The target is LYR motif-containing protein 2 from bdelloid rotifers, or possibly one domain of it. The site is a largely helical surface where acidic side chains border aromatic and aliphatic ones, and the binder is a nanobody of 112 residues.

Target sequence: MNQLSLKHFIVRSQVVALYRDIMRTLLKIDDQDYRKEMREWARTEFNRCRKLTDLGEIRTQVALGRRHLNELKLTMQMAS

Starting nanobody: EVQLVESGGGLVQAGGSLRLSCVASGITSKLALMAWYRQPPGNERDWVATILFEFKRYADSVKGRFTVSRDNAKNTLYLQMNSLEPEDTATYYCWDYIRKIWGQGTLVTVSS

A model of the two together, with the target as the first chain:
């Protein structure tokens, strides 16, 4: 695997892991209709991110998603 | 204490537009996961739209006519309603999924 292909693999793996973590956090909310909508949303966003080819854009999505995950966790902690 | 207060409802003719606001008070973190619901007279509450960060989802009955948005600096959730129909008549509520609080509602009446 060349260096460029490895970088793309690593960054795409980070996006996948990030969306999994966001979904795990959101599924803690106990509402069945909500859970169904969130699974559909995650499938859509996961597929969109898989189609990204620009390394810079993928890295931007990772950074944005990480900020969103931190904000979500903080909001849920403060609501409890 | 966290509270959600809707405003912007009123009487409007079919084909018209309204913009609803939902102002959150007592909040020290962002409005990450919010929704609009509506309750037509004599019926159950129906889901209208959900916003998660910048991602938006809509009920089929309002797609293309309604737009949900959020201004984090003002802790305000918006619902822009265009091409209103009499079937859109309802009390509209904002809902915070994380904090599990409802707003008090704002009445929208669409006349033919």
């Amino acid at each position: 695997m060349n260096q460029l292909s490895l970088k793309h693999f690593i960054v795409r793996s980070q996006v996948v892991a990030l969306y999994r973590d966001i979904m795990r956090t959101l599924l803690k909310i106990d509402d069945q209709d909500y859970r169904k909508e969130m699974r559909e949303w995650a499938r859509t966003e996961f597929n969109r991110c898989r189609k990204l080819t620009d390394l810079g854009e993928i890295r931007t999505q990772v950074a944005l998603g990480r900020r969103h995950l931190n904000e979500l966790k903080l909001t849920m902690q403060m609501a409890s | 204490e966290v509270q959600l207060v809707e405003s912007g409802g009123g009487l409007v003719q079919a084909g018209g537009s309204l913009r609803l606001s939902c102002v959150a008070s007592g909040i020290t973190s962002k409005l990450a996961l919010m929704a609009w619901y509506r309750q037509p007279p004599g019926n159950e509450r129906d889901w209208v739209a959900t916003i998660l960060f910048e991602f938006k989802r809509y009920a089929d009955s309002v797609k293309g006519r309604f737009t949900v948005s959020r201004d984090n600096a003002k802790n305000t959730l918006y619902l822009q309603m265009n091409s209103l129909e009499p079937e859109d008549t309802a009390t509209y509520y904002c809902w915070d999924y994380i904090r599990k609080i409802w707003g008090q509602g704002t009445l929208v009446t669409v006349s033919s």

The site runs from target D31 to E45 and from L64 to M78. Residues are numbered sequentially along each chain, not by an antibody scheme. All structures and effects here come from computation, and none from experiment. Each variant carries mutations in the nanobody and is compared with the template, the best design up to that point.

## Variant 1

Binder A32 in CDR1 only grazes target L72, while I98 in CDR3 packs against target L72, T75 and M76. What do A32L and I98A do together?

The pair is predicted to be helpful and becomes the template. L32 packs against target E71, L72 and T75, A98 meets target Y34, and binder K100 gains a salt bridge to target D31. Leucine appears to take over the nonpolar patch that isoleucine vacates, perhaps letting CDR3 settle differently.

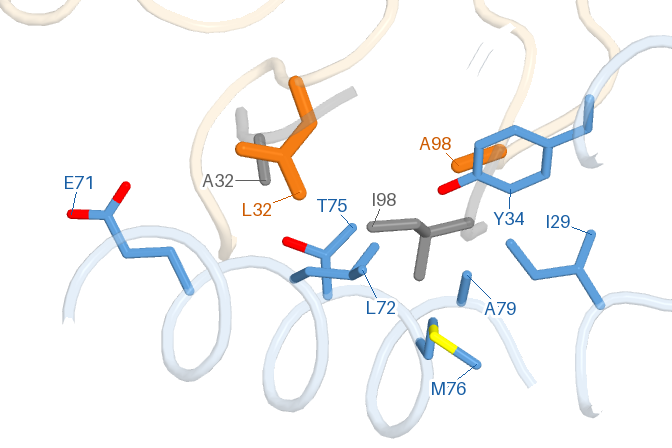
A32L and I98A near target Y34, E71, L72, T75 and M76, with old side chains gray, new ones orange and target residues blue. Here and below, any dashes link polar atoms that lie close in one sampled model; some don't hold up in repeat predictions, and the text doesn't count them.

## Variant 2

Binder K30 forms a salt bridge with target E71, L33 touches target Y34, E37 and M38, and F53 in CDR2 touches target W41, H68 and E71. How does the combination K30S, L33E and F53Y fare?

It is predicted to be harmless but no improvement, so the template stays. S30 has no steady contact, E33 hydrogen-bonds to target Y34, and Y53 packs against target M38, W41 and H68. Binder T50 gains a hydrogen bond to target E37, while L32 leaves target L72 and T75. Gains and losses plausibly cancel.

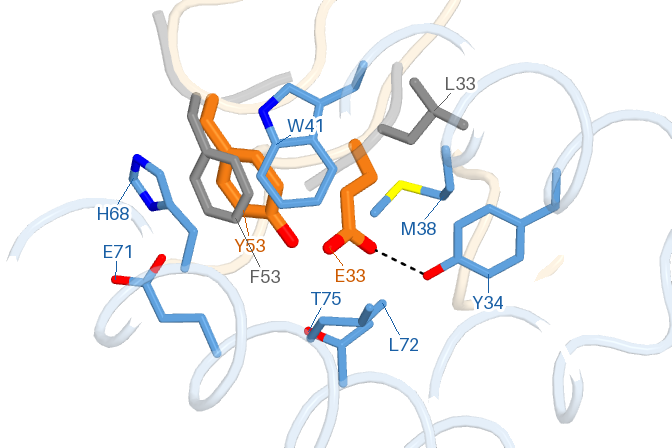
F53Y and L33E near target Y34, M38, W41, H68 and E71.

## Variant 3

Binder K30 pairs with target E71, and Y97 in CDR3 lies against target D33, Y34 and E37. What follows from K30R and Y97R?

This variant is expected to enhance affinity, and both mutations are carried forward. R30 only brushes target E71 and T75, but R97 still packs against target D33 and Y34 and adds a salt bridge to E37. Binder R57 also gains one with target E40. Better charge matching along this acidic helix is the likely benefit.

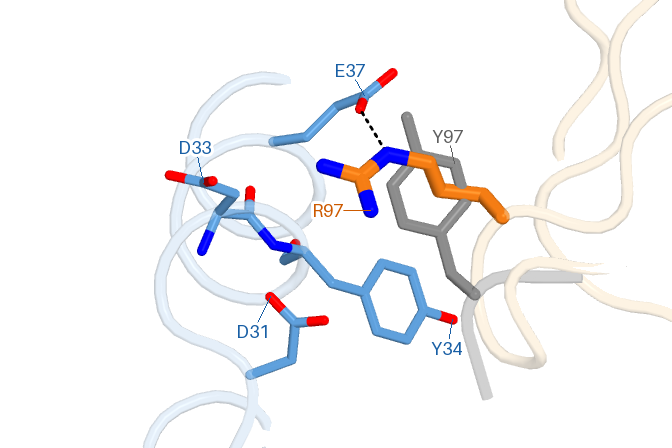
Y97R near target D31, D33, Y34 and E37.

## Variant 4

Binder S29 touches target T75 and M78, and A98 touches target Y34. R57 in CDR2 pairs with target E40, packs on W41 and hydrogen-bonds to T44. What happens with S29K, R57G and A98L?

The calculation strongly disfavors them and finds no reliable binding arrangement. Glycine cannot supply the side-chain contacts of arginine, and leucine may crowd target Y34, but the causes cannot be separated.

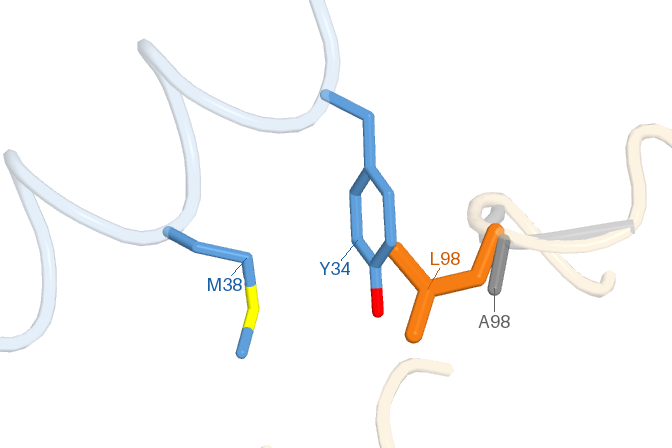
A98L near target Y34 and M38, with the variant laid onto the template's pose.

## Variant 5

Binder T28 in CDR1 grazes target M78, and R57 engages target E40, W41 and T44. What is the effect of T28N with R57W?

The pair is predicted to be very damaging. N28 makes no lasting contact, while W57 packs against target E37, E40 and W41 and hydrogen-bonds to the E37 backbone. The nanobody shifts, and its L33 loses target Y34 and E37. An aromatic ring probably makes a poor substitute for the charge facing target E40.

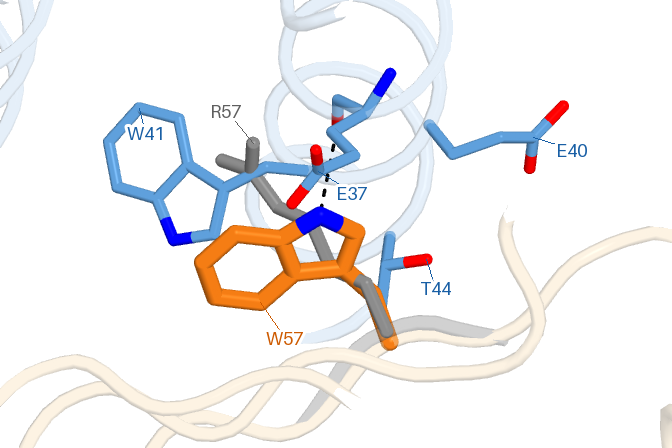
R57W near target E37, E40, W41 and T44, with the old binder laid onto the new pose.

## Variant 6

Binder S29 rests on target T75 and M78, F53 on target H68 and E71, and F55 in CDR2 on target W41, E45 and H68. How do S29R, F53Y and F55L compare with the template?

They are expected to reduce affinity sharply, and the complex cannot be modelled with confidence. F53Y was tolerated in variant 2, so suspicion falls more on the long, charged R29 or on losing the F55 ring beside target W41.

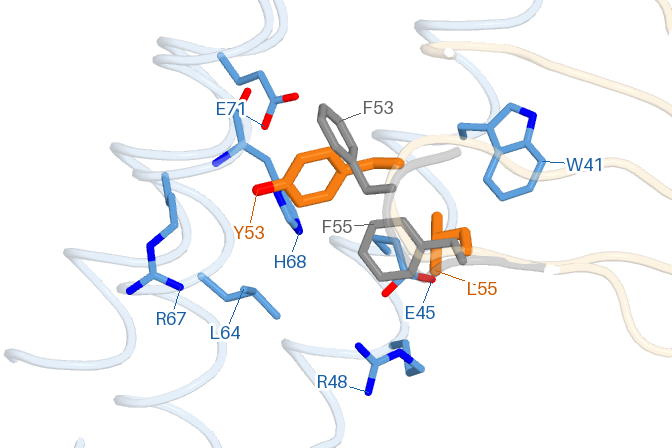
F53Y and F55L near target W41, E45, H68 and E71, with the variant laid onto the template's pose.

## Variant 7

Binder F53 contacts target H68 and E71, A98 contacts target Y34, and K100 in CDR3 pairs with target D31. What comes of F53M, A98T and K100S?

Binding is predicted to be severely impaired, with no dependable pose. The variant gives up an aromatic ring and a charge partner for target D31, and puts a branched side chain beside Y34. Any of these could contribute.

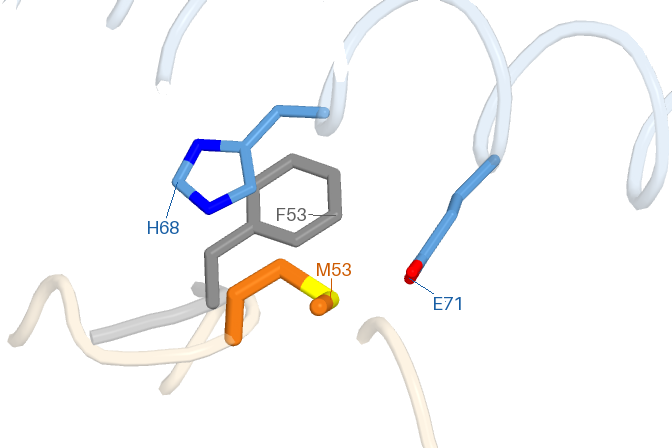
F53M near target H68 and E71.

## Variant 8

Binder L33 sits against target Y34, E37 and M38, F55 against target W41, E45 and H68, and R57 against target E40, W41 and T44. Where do L33W, F55L and R57A lead?

The set is predicted to be highly harmful, and the nanobody finds no convincing placement. Tryptophan may be too bulky at position 33, while both CDR2 mutations shrink side chains that cover target W41.

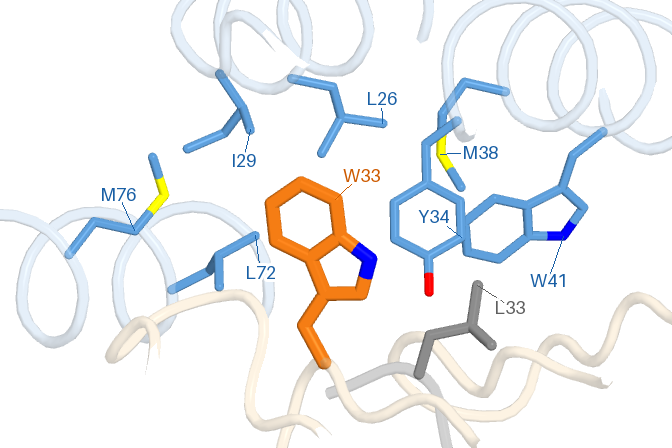
L33W near target Y34, M38, W41 and L72.

## Variant 9

Binder L33 again starts on target Y34, E37 and M38, and R57 on target E40, W41 and T44. What do L33W and R57S do with F55 left in place?

These too are heavily disfavored by the calculation, and the pose is again uncertain. Keeping F55 is evidently not enough, though the added bulk at 33 and the lost arginine remain confounded.

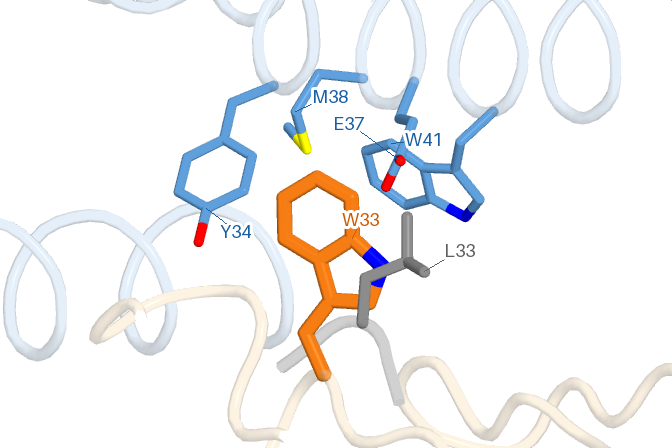
L33W near target Y34, E37, M38 and W41.

## Variant 10

Binder L32 packs against target T75, and F53 against target H68 and E71. What is the result of L32A with F53Y?

A large reduction in affinity is expected, and no trustworthy complex emerges. With binder position 98 already alanine, L32A leaves neither position a large side chain for the patch around target T75. That is a plausible cause, although tyrosine may also behave differently on this template.

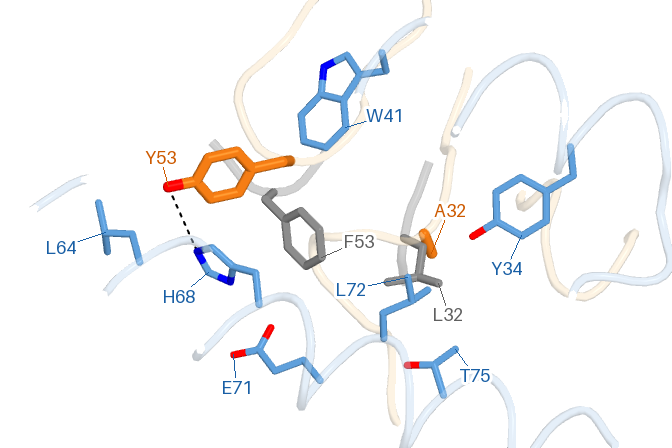
F53Y and L32A near target H68, E71, L72 and T75.

## Variant 11

Binder T28 lightly touches target M78, and T50 in CDR2 packs against target W41. How do T28S and T50I fare?

The prediction is that they impair binding greatly. S28 packs against target M78, but I50 has no stable contact. Binder L33 loses target E37 and M38, and R57 loses its salt bridge to target E40. The larger, nonpolar isoleucine may unsettle its neighbors along this helix.

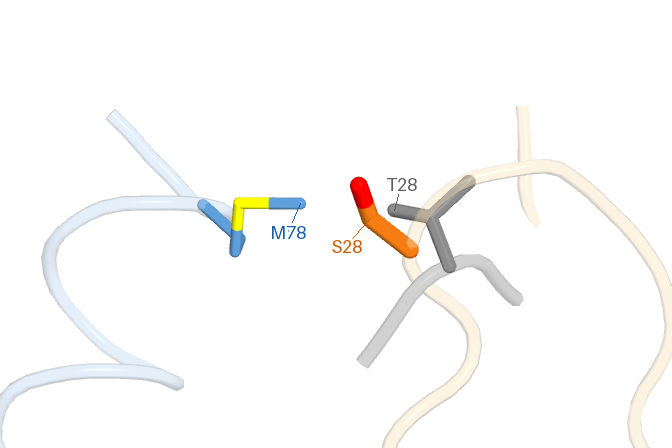
T28S beside target M78.

## Variant 12

Binder L32 touches target T75, F53 touches target H68 and E71, and R57 holds target E40, W41 and T44. What happens with L32F, F53W and R57N?

The combination is predicted to be seriously damaging. F32 packs against target L72 and T75, and W53 reaches target M38, W41 and H68 and hydrogen-bonds to E71. However, N57 makes no steady contact, and binder T50 loses target W41. The added aromatic packing apparently cannot offset those losses.

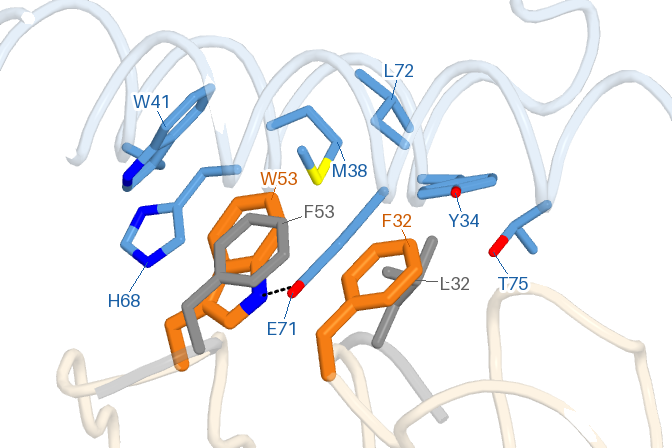
F53W and L32F near target M38, W41, H68, E71, L72 and T75.

## Variant 13

Binder L32 meets target T75, and F53 meets target H68 and E71. R97 packs against target D33 and Y34 and pairs with E37. What follows from L32F, F53G and R97K?

The calculation disfavors this variant by a wide margin and yields no credible pose. Lysine keeps the positive charge, so losing the ring beside target H68 may be the larger disruption, but no mutation is tested alone.

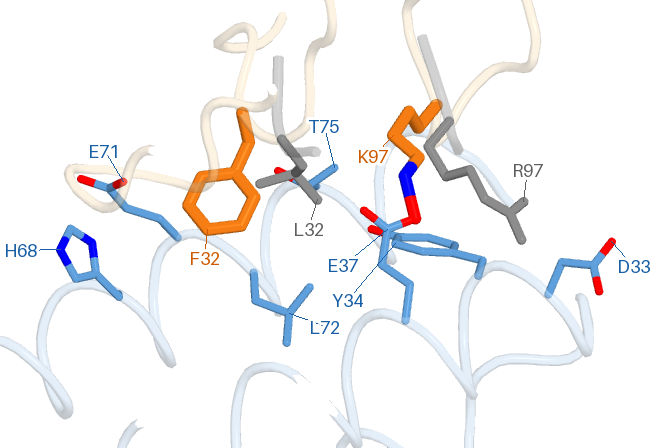
L32F and R97K near target D33, Y34, E37, L72 and T75.

## Variant 14

Binder L32 lies against target T75, and A98 against target Y34. What do L32Y and A98K bring?

They are predicted to do substantial harm. Y32 packs against target Y34 and T75, and K98 forms salt bridges with target D31 and D33. Yet the nanobody shifts, and its F53 trades target H68 and E71 for Y34, M38 and L72. The larger side chains seem to gain their contacts at the cost of the overall fit.

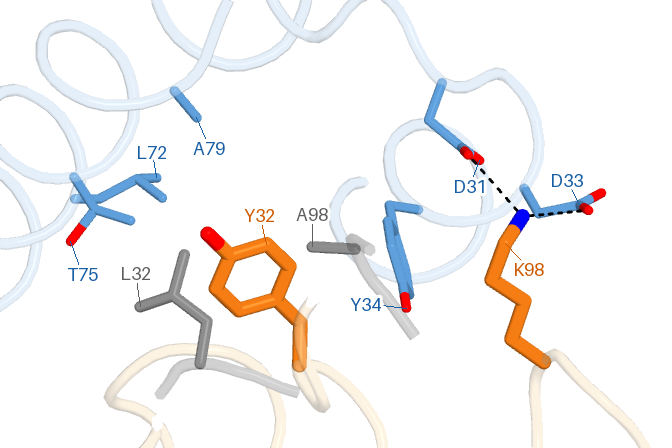
L32Y and A98K near target D31, D33, Y34 and T75.

## Variant 15

Binder T28 grazes target M78, S29 touches target T75 and M78, and L33 touches target Y34, E37 and M38. What is the effect of T28N, S29V and L33M?

The trio is predicted to be advantageous and forms the new template. N28 packs against target M78, V29 has no persistent contact, and binder R30 now packs against target T75. M33 keeps the contacts of leucine and also reaches target W41. Its flexible, unbranched chain probably suits this space, though the credit may be shared.

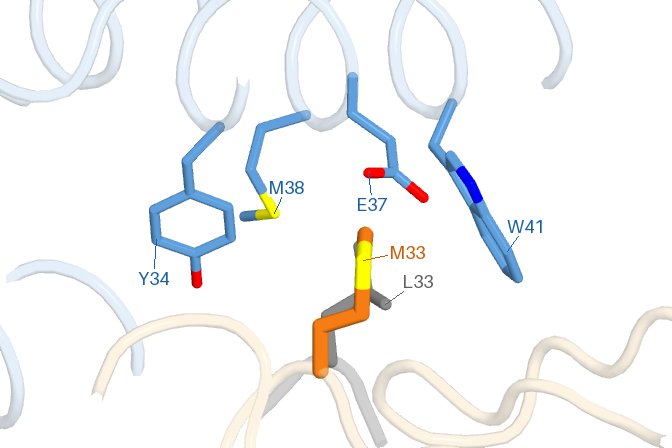
L33M near target Y34, E37, M38 and W41.

## Variant 16

Binder M33 spans target Y34, E37, M38 and W41, while R97 packs against target Y34 and pairs with E37. What happens when M33L and R97Y restore the starting residues?

Affinity is expected to fall steeply, so the template is kept. L33 no longer reaches target W41, and Y97 packs against target Y34 and E37 without a salt bridge. Binder R57 picks up E37, but T50 loses target W41 and F55 loses target H68. This supports methionine and arginine jointly, without dividing the credit.

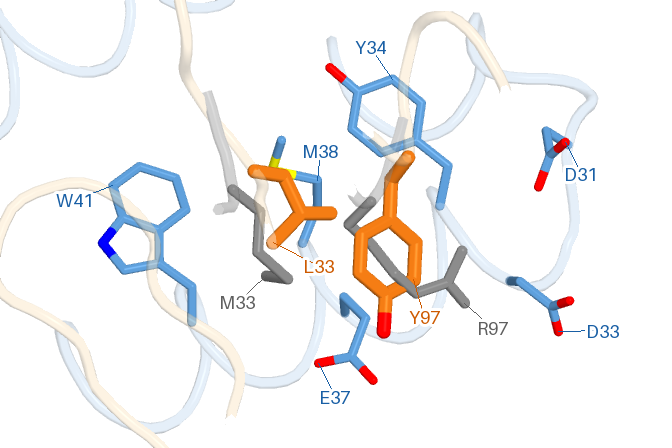
M33L and R97Y near target Y34, E37, M38 and W41.

## What the target wants

The best design overall is variant 15, which carries T28N, S29V, K30R, A32L, L33M, Y97R and I98A. It is predicted to bind far better than the starting nanobody, with a confidently modelled interface.

Final sequence: EVQLVESGGGLVQAGGSLRLSCVASGINVRLLMMAWYRQPPGNERDWVATILFEFKRYADSVKGRFTVSRDNAKNTLYLQMNSLEPEDTATYYCWDRARKIWGQGTLVTVSS

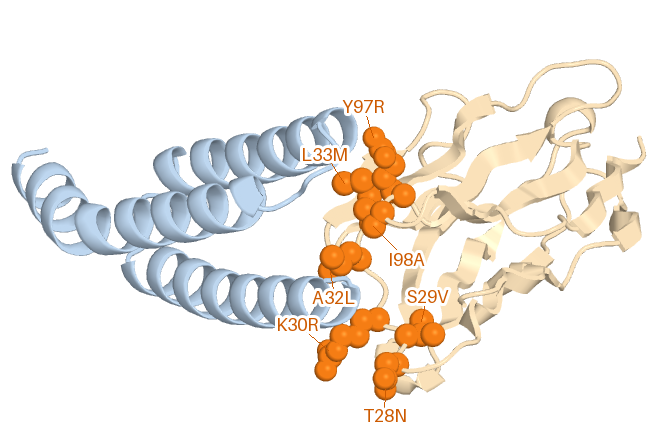
The whole final complex, with the target pale blue, the binder pale orange and side chains that differ from the start as orange spheres.

The predictions favor positive side chains along the target's acidic edge: binder R57 at target E40, R97 at E37 and K100 at D31. Beside these they favor close packing, with a flexible M33 among target Y34, M38 and W41, and T50, L52 and F55 around W41. Binder F53, F55 and the hydrogen-bonding E54 meet target H68. Binder N28, R30 and a medium-sized L32 cover the region of target T75 and M78, while a small A98 sits against Y34.

The predictions argue against replacing binder R57, since every variant that does so fares much worse. They also disfavor variants with tryptophan at 33, alanine or an aromatic at 32, a long basic residue at 29, isoleucine at 50, nonaromatic residues at 53 or 55, or renewed bulk at 98. Because mutations always come in groups, these preferences are inferences. Overall, the calculation favors matched charges and snug packing that preserve the pose over extra contacts that displace it.